Interviewer: The target is the Peptidase M15A C-terminal domain-containing protein.

Target sequence: MPHKISQHFHRIEFACNCGCGFDTVDVDTLAILEAARTHFGRPVVVNSGCRCPEYTAKVGGAPNSQHTLGRAADIRVQGVEPDEVYDWLAANFPATSLGRYQTFTHVDTRTHGPARW

Starting minibinder: NEIKRLFNKLSKKKKMKVAKEFKKYMEANGVMPDPPILDQLAEMIMNMPPEAQKFAIKLMKKLL

The two are predicted to dock like this:
């Protein structure tokens, strides 16, 4: 049975896409995604959560990526433009790091932020 | 779009070099991103300010 780790999310949604089982998403990151889910009232899709070092190297991510720490998630909110998701998160979570993309929003809870791009 | 067109012409090795050099560029300009995977790198660059996009285009043309 899927392991539910918060009101709207199961642990498997954060698992490394390589299938290794790395799924220990940071609690602060999860809380931010729950806040987005509640605010928009629409499903939040996690395109990439945790990403192990081996898979990160394979797909060309940075070795020190926040995904390797379980602190990052690349998300979409169904029916909501990525720029709207970014703008809402930036306004409501000033300490959270955010990346702007055309098809998703990157969110991370790095301890030395916020970084915005 | 030119960024996506140029990036898609690069070998994987050259895409990795673009990722590394663009990260250095952003850090030198005070931006500390979590760089994306290669399949998403062009998309990130396309949403950056024009100066950063110009740097990336120049870099990719040099590597072609």
């Amino acid at each position: 049975m899927p392991h539910k780790i918060s009101q709207h999310f199961h642990r498997i949604e954060f698992a490394c896409n390589c299938g290794c089982g790395f799924d220990t998403v940071d609690v602060d990151t999860l809380a931010i995604l729950e806040a987005a889910r509640t605010h928009f009232g629409r499903p939040v899709v996690v395109n990439s959560g945790c990403r192990c070092p081996e898979y990160t190297a394979k797909v060309g991510g940075a070795p020190n990526s926040q995904h390797t720490l379980g602190r990052a998630a690349d998300i979409r909110v169904q029916g909501v433009e990525p720029d709207e998701v970014y703008d809402w998160l930036a306004a409501n979570f000033p300490a959270t790091s955010l990346g702007r993309y055309q098809t998703f929003t990157h969110v991370d809870t790095r301890t030395h932020g916020p970084a915005r791009w | 779009n030119e960024i996506k067109r140029l990036f898609n012409k690069l070998s994987k090795k050259k895409k990795m070099k673009v990722a590394k050099e663009f990260k250095k560029y952003m850090e030198a300009n005070g931006v500390m991103p979590d760089p994306p995977i290669l399949d998403q790198l062009a998309e990130m660059i396309m949403n950056m300010p024009p100066e950063a996009q110009k740097f990336a285009i120049k870099l990719m043309k040099k590597l072609l």

All structures and binding changes here are computed predictions, and none has been confirmed by measurement.

The first trial puts V31A, E43L and M44R into the binder. What happens?

Designer: The set is expected to hurt badly, and no reliable complex emerges. In the starting binder, Val31 only grazes the target, but Glu43 hydrogen-bonds to target Gln102 and Thr103, and Met44 rests against target Tyr101 and Trp117. Leucine cannot make those side-chain bonds, and arginine brings charge to an aromatic patch. Either could be responsible.

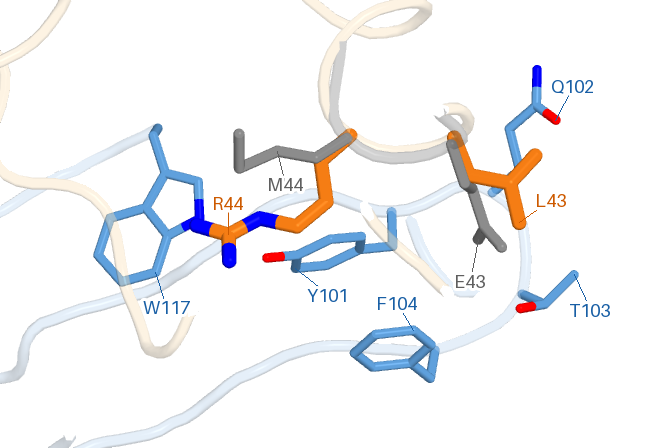
E43L and M44R, laid onto the earlier pose near target Tyr101, Gln102 and Trp117, with old side chains gray, new ones orange and target residues blue. In every panel, a dashed line is a polar contact in that particular model; the description keeps to bonds found in a majority of the models.

Interviewer: What about K12F with Q40F?

Designer: They are expected to help, and this becomes the running best. Binder Phe12 trades lysine's hydrogen bond to the backbone of target Lys58 for packing against that residue. Loop position 40 still meets target Phe104, now with a ring, plausibly a better partner than a polar amide. Elsewhere, binder Asn47 gains a bond to the target's Arg100 backbone and Met48 reaches target Trp117, while Glu43 loosens from target Thr103. Neither mutation can take sole credit.

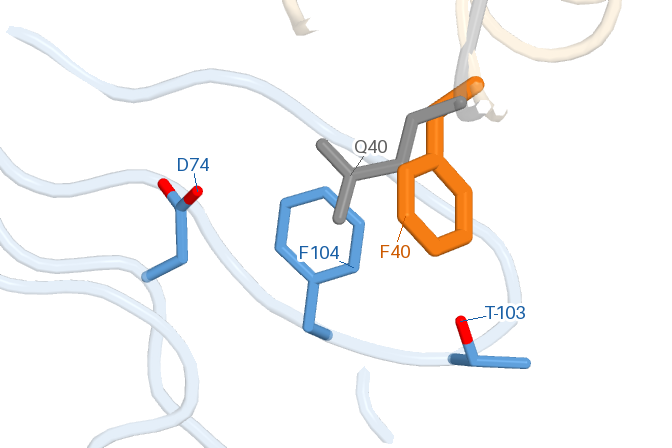
Q40F beside target Thr103 and Phe104.

Interviewer: Next come M16L and K17I, in the binder's second helix.

Designer: This pair is also expected to help, so it is carried forward. Leu16 lies against target Gly60 as methionine did, and position 17 has no lasting target contact before or after. Leucine may sit more snugly on the exposed glycine backbone, but the contacts don't explain the gain.

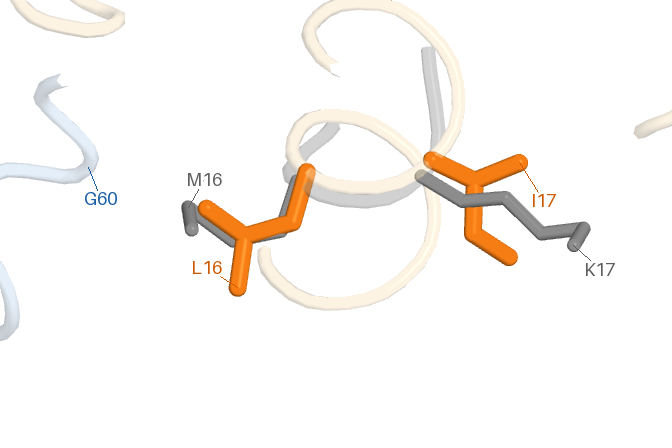
M16L and K17I with target Gly60.

Interviewer: And A19S with I37E?

Designer: Those are expected to hurt, and the running best stands. Position 19 stays clear of the target. Binder Ile37 packs against target Arg51 and Val59, while Glu37 keeps the valine contact and forms a salt bridge with the arginine. Binder Asp34 also stops packing against target Gln66. I infer that the ion pair may not repay the loss of a branched, nonpolar side chain.

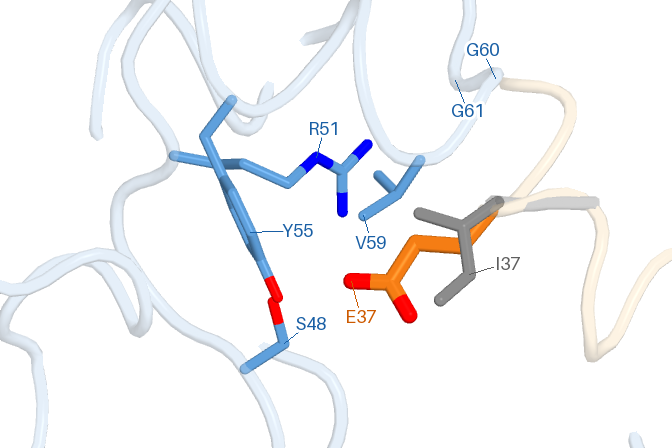
I37E among target Arg51, Tyr55 and Val59.

Interviewer: Suppose I37E comes with K23E instead.

Designer: That is expected to hurt far more, so neither is kept. Glu37 again pairs with target Arg51 and touches Val59. Binder Glu23 brushes target Ala62 and Asn64, where lysine had no stable contact. The shared glutamate at 37 is the natural suspect, though these contacts don't account for so large a drop.

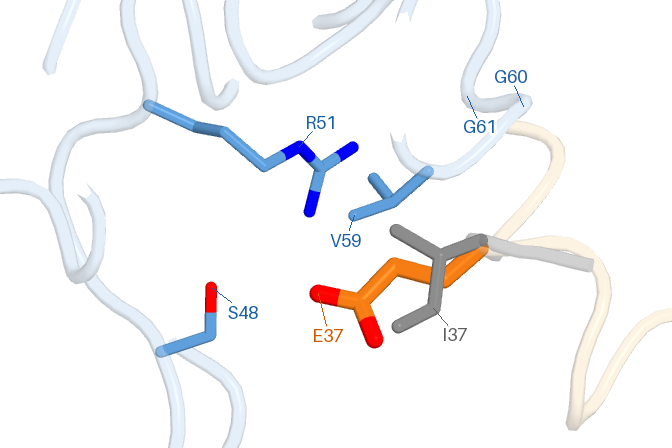
I37E near target Arg51, Val59 and Gly60.

Interviewer: How do F12Y and E43D fare?

Designer: They are expected to hurt and are dropped. Binder Tyr12 hydrogen-bonds to the backbone of target Lys58, which Phe12 only skims in the running best. Asp43 keeps the bond to the target's Gln102 backbone and touches Tyr101. However, binder Leu16 leaves target Gly60, and Asn47 loses its bond to target Arg100. Two conservative swaps may shift the helices enough to cost contacts elsewhere.

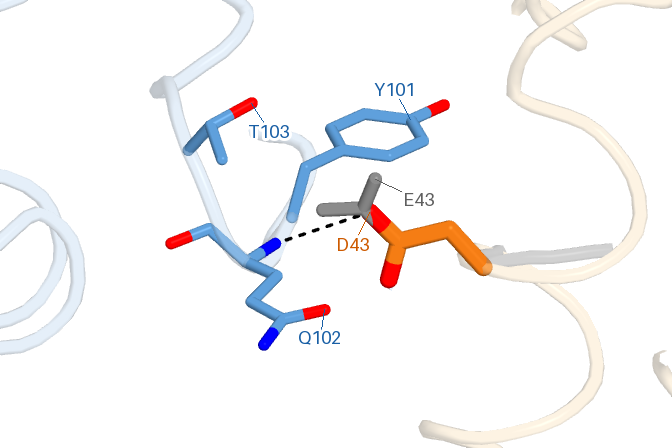
E43D beside target Tyr101, Gln102 and Thr103.

Interviewer: What do L16Q and L38K do?

Designer: They are expected to hurt severely, leaving no trustworthy binding mode and the running best unchanged. Both binder leucines cover target Gly60, and Leu38 also makes a backbone-to-backbone hydrogen bond with target Val59. Polar replacements probably suit this close approach poorly, since they are costly to strip of water.

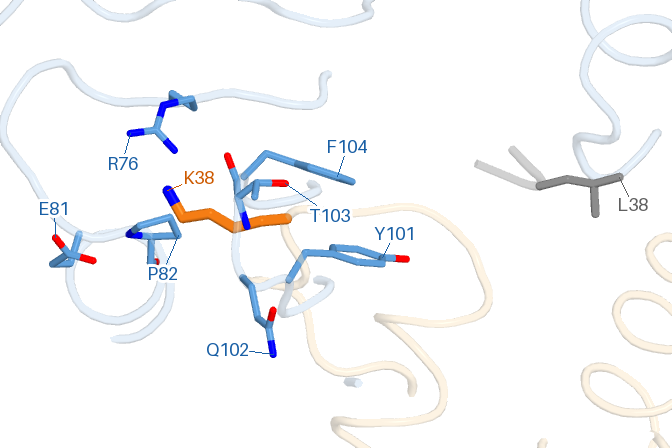
L38K, laid onto the earlier pose, with target Arg76, Tyr101 and Phe104.

Interviewer: The next trial combines F12A, P33I and E43K.

Designer: Together they are expected to hurt heavily, and the running best stays. With no dependable complex, I can only reason from the old contacts. Alanine removes the binder's ring near target Lys58. Isoleucine replaces a proline that rests on target Trp117 and probably stiffens the binding loop. Lysine reverses the charge of Glu43, which bonds to the target's Gln102 backbone. Their effects cannot be separated.

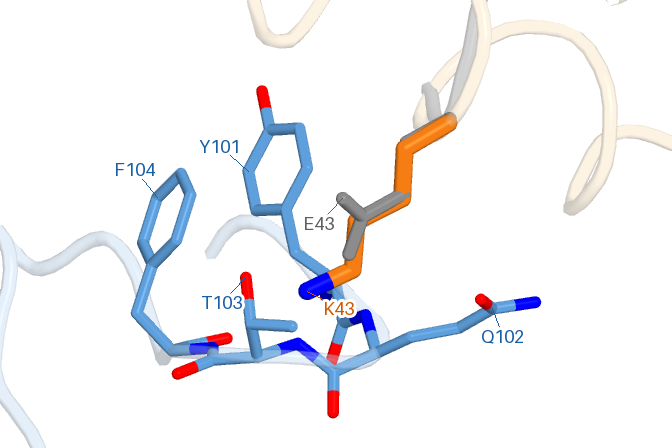
E43K, laid onto the earlier pose, near target Tyr101 and Gln102.

Interviewer: And I37M with M44F?

Designer: These too are expected to hurt greatly and are discarded, with the binder finding no convincing placement. Ile37 had fitted against target Arg51 and Val59, and Met44 against target Tyr101 and Trp117. Both replacements are nonpolar, so shape may matter: methionine lacks isoleucine's branching, and a rigid ring cannot bend as methionine does.

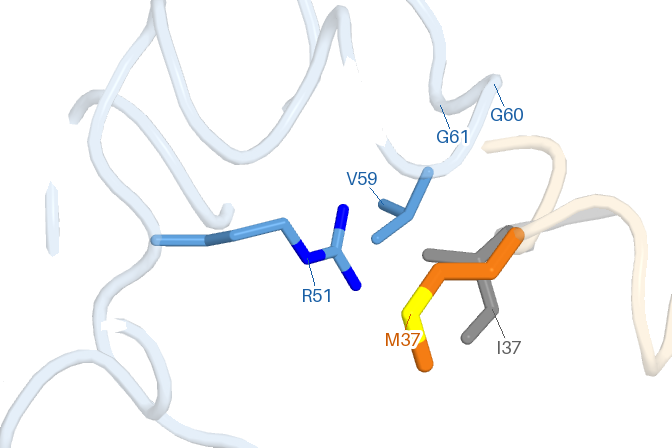
I37M beside target Arg51 and Val59.

Interviewer: What about A19S, K23E and M48A together?

Designer: The trio is expected to help and becomes the running best. Binder Ser19 and Glu23 make only glancing contact with target Gly60 and Asn64, respectively, and Ala48 gives up methionine's contact with target Trp117. Binder Pro35 settles onto target Ala62, while Asp34 stops packing against target Gln66. None of this clearly explains the gain. Still, A19S and K23E are tolerated here, which strengthens the suspicion against their earlier partner, I37E.

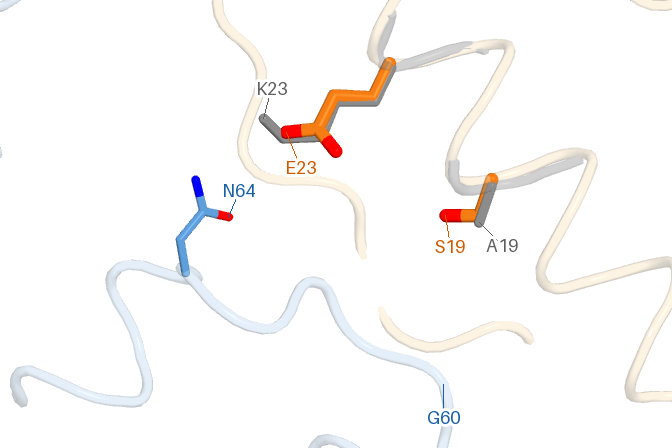
K23E and A19S near target Gly60 and Asn64.

Interviewer: What happens with M32W and D34W in the binder's loop?

Designer: They are expected to hurt sharply and are not kept. The binder moves to a different pose, with Trp34 against target Ile5 and Arg11, and Trp32 without a lasting contact. Before, Met32's backbone bonded to target Arg110. Asp34 bonded to target Ser65 and the Gln66 backbone, tucked against His106 and Trp117 despite the like charge of nearby Asp108. That polar niche probably cannot hold a tryptophan, though both mutations may contribute.

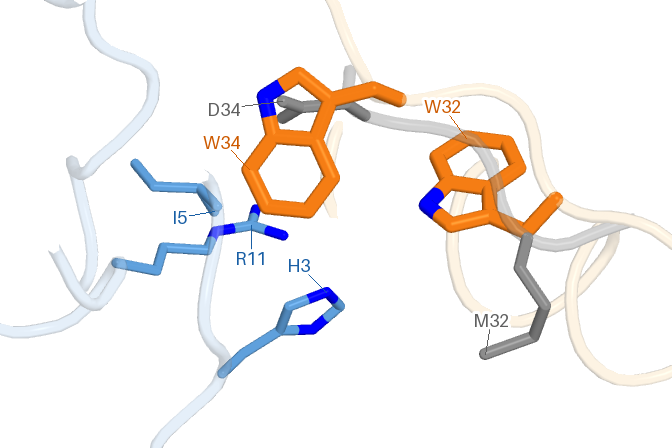
D34W and M32W near target His3, Ile5 and Arg11, with the old binder laid onto the new pose.

Interviewer: How about E23M and F40Y?

Designer: Both are carried forward, because the pair is expected to help. Binder Met23 drops the faint contact with target Asn64. Tyr40 packs against target Tyr101 and Phe104 as phenylalanine did, keeping the ring while adding a polar edge. Binder Asp34 regains target Gln66, Pro35 reaches Ser65 and Glu43 reaches Tyr101, although Pro36 leaves that tyrosine. The loop may be seated better overall.

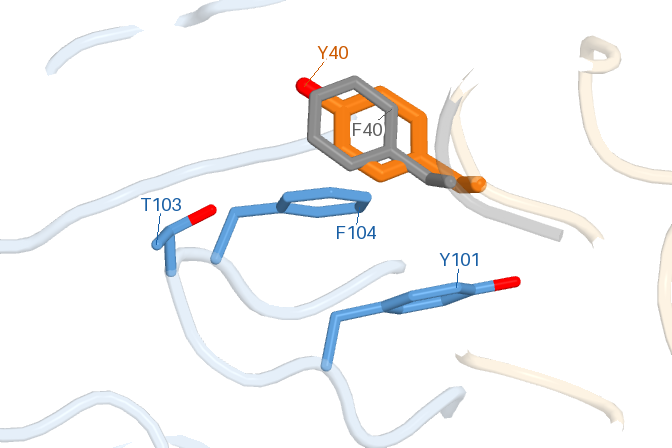
F40Y beside target Tyr101 and Phe104.

Interviewer: Now F12Y, L16D and M44L.

Designer: This combination is expected to hurt a great deal and is set aside, as no credible complex forms. Binder Phe12 had lightly touched the target around Lys58, Leu16 covered target Gly60, and Met44 leaned on target Trp117. Burying aspartate against the glycine seems the likeliest problem, but the other mutations may add to it.

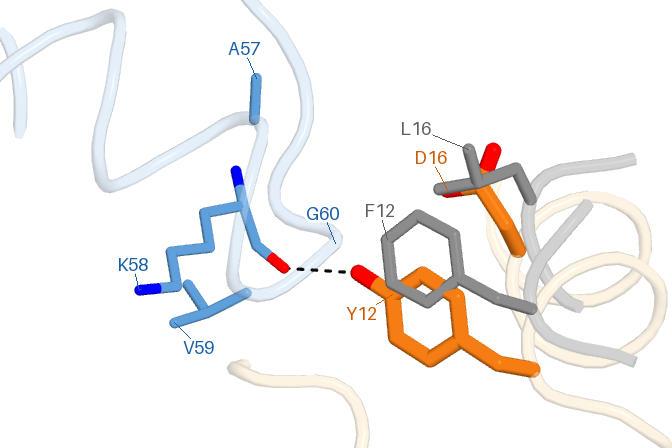
F12Y and L16D near target Ala57, Lys58, Val59 and Gly60.

Interviewer: And L16E with E43R?

Designer: Again the mutations are expected to hurt badly, with no reliable pose, so the running best holds. Binder position 16 turns charged over target Gly60, and position 43 loses the acid that bonds to the target's Gln102 backbone. Arginine cannot accept a hydrogen bond as glutamate can. Both echo earlier losses, without isolating either position.

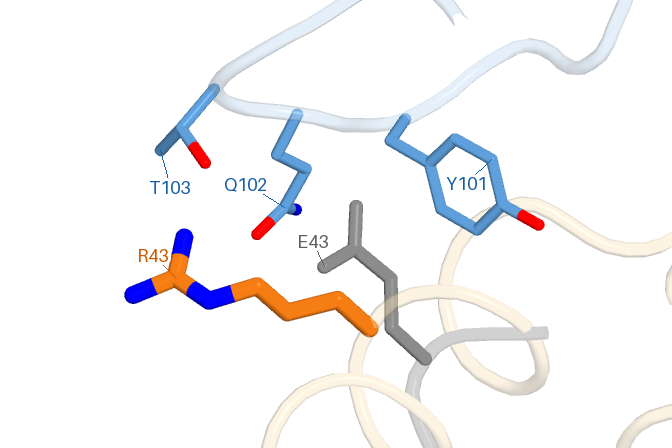
E43R beside target Tyr101, Gln102 and Thr103.

Interviewer: What do P35H, I37E and Y40W give?

Designer: They are expected to hurt strongly and are left behind. Binder Pro35 had packed against target Ala62 and Ser65, whereas His35 makes backbone hydrogen bonds with target Arg51 and Ala62. Glu37 touches target Val59 but forms no salt bridge, and Trp40 keeps both aromatic partners. Losing proline's rigidity and isoleucine's packing may outweigh the new bonds.

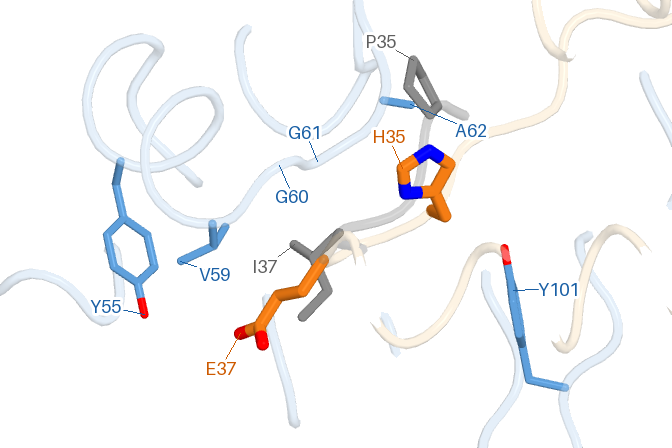
P35H and I37E near target Val59, Gly61 and Ala62, with the old binder laid onto the new pose.

Interviewer: And F12K, I37E and L41M?

Designer: These are expected to hurt, so the running best remains. Binder Lys12 recovers its bond to the backbone of target Lys58, and Glu37 forms the salt bridge with target Arg51. Position 41 stays off the interface either way. Once more, added polar contacts apparently fail to make up for the nonpolar side chains they replace.

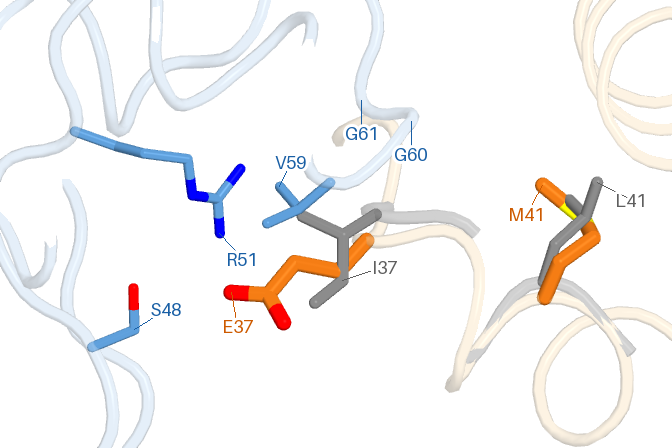
I37E and L41M with target Arg51, Val59 and Gly60.

Interviewer: Which design comes out best overall?

Designer: The one from trial 12, carrying K12F, M16L, K17I, A19S, K23M, Q40Y and M48A. It is predicted to bind far better than the start, with a confidently modelled interface.

Final sequence: NEIKRLFNKLSFKKKLIVSKEFMKYMEANGVMPDPPILDYLAEMIMNAPPEAQKFAIKLMKKLL

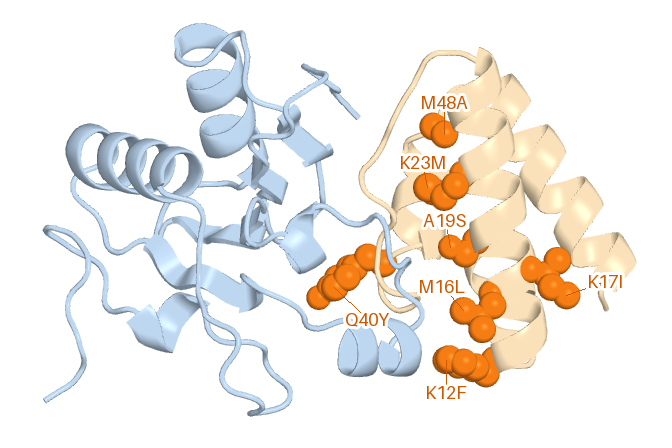
The whole final complex, with the target pale blue, the binder pale orange and side chains that differ from the start as orange spheres.

Interviewer: What does this target want from a binder?

Designer: The predictions favor a loop that combines backbone bonds with close packing. Binder Met32 and Leu38 bond through their backbones to target Arg110 and Val59. Small, polar Asp34 fits by target Ser65 and Gln66, flanked by prolines at 33 and 35. Branched Ile37 suits target Arg51 and Val59, and leucines at 16 and 38 cover target Gly60. Position 40 favors phenylalanine or tyrosine against target Tyr101 and Phe104. In the following helix, Glu43 bonds to the target's Gln102 backbone and flexible Met44 meets target Trp117.

Because the mutations come in groups, the cautions are inferences. The predictions disfavor polar or charged side chains at 16 and 38, great bulk at 32 and 34, and replacing Glu43 or Met44. They also disfavor glutamate at 37, even when it makes a salt bridge.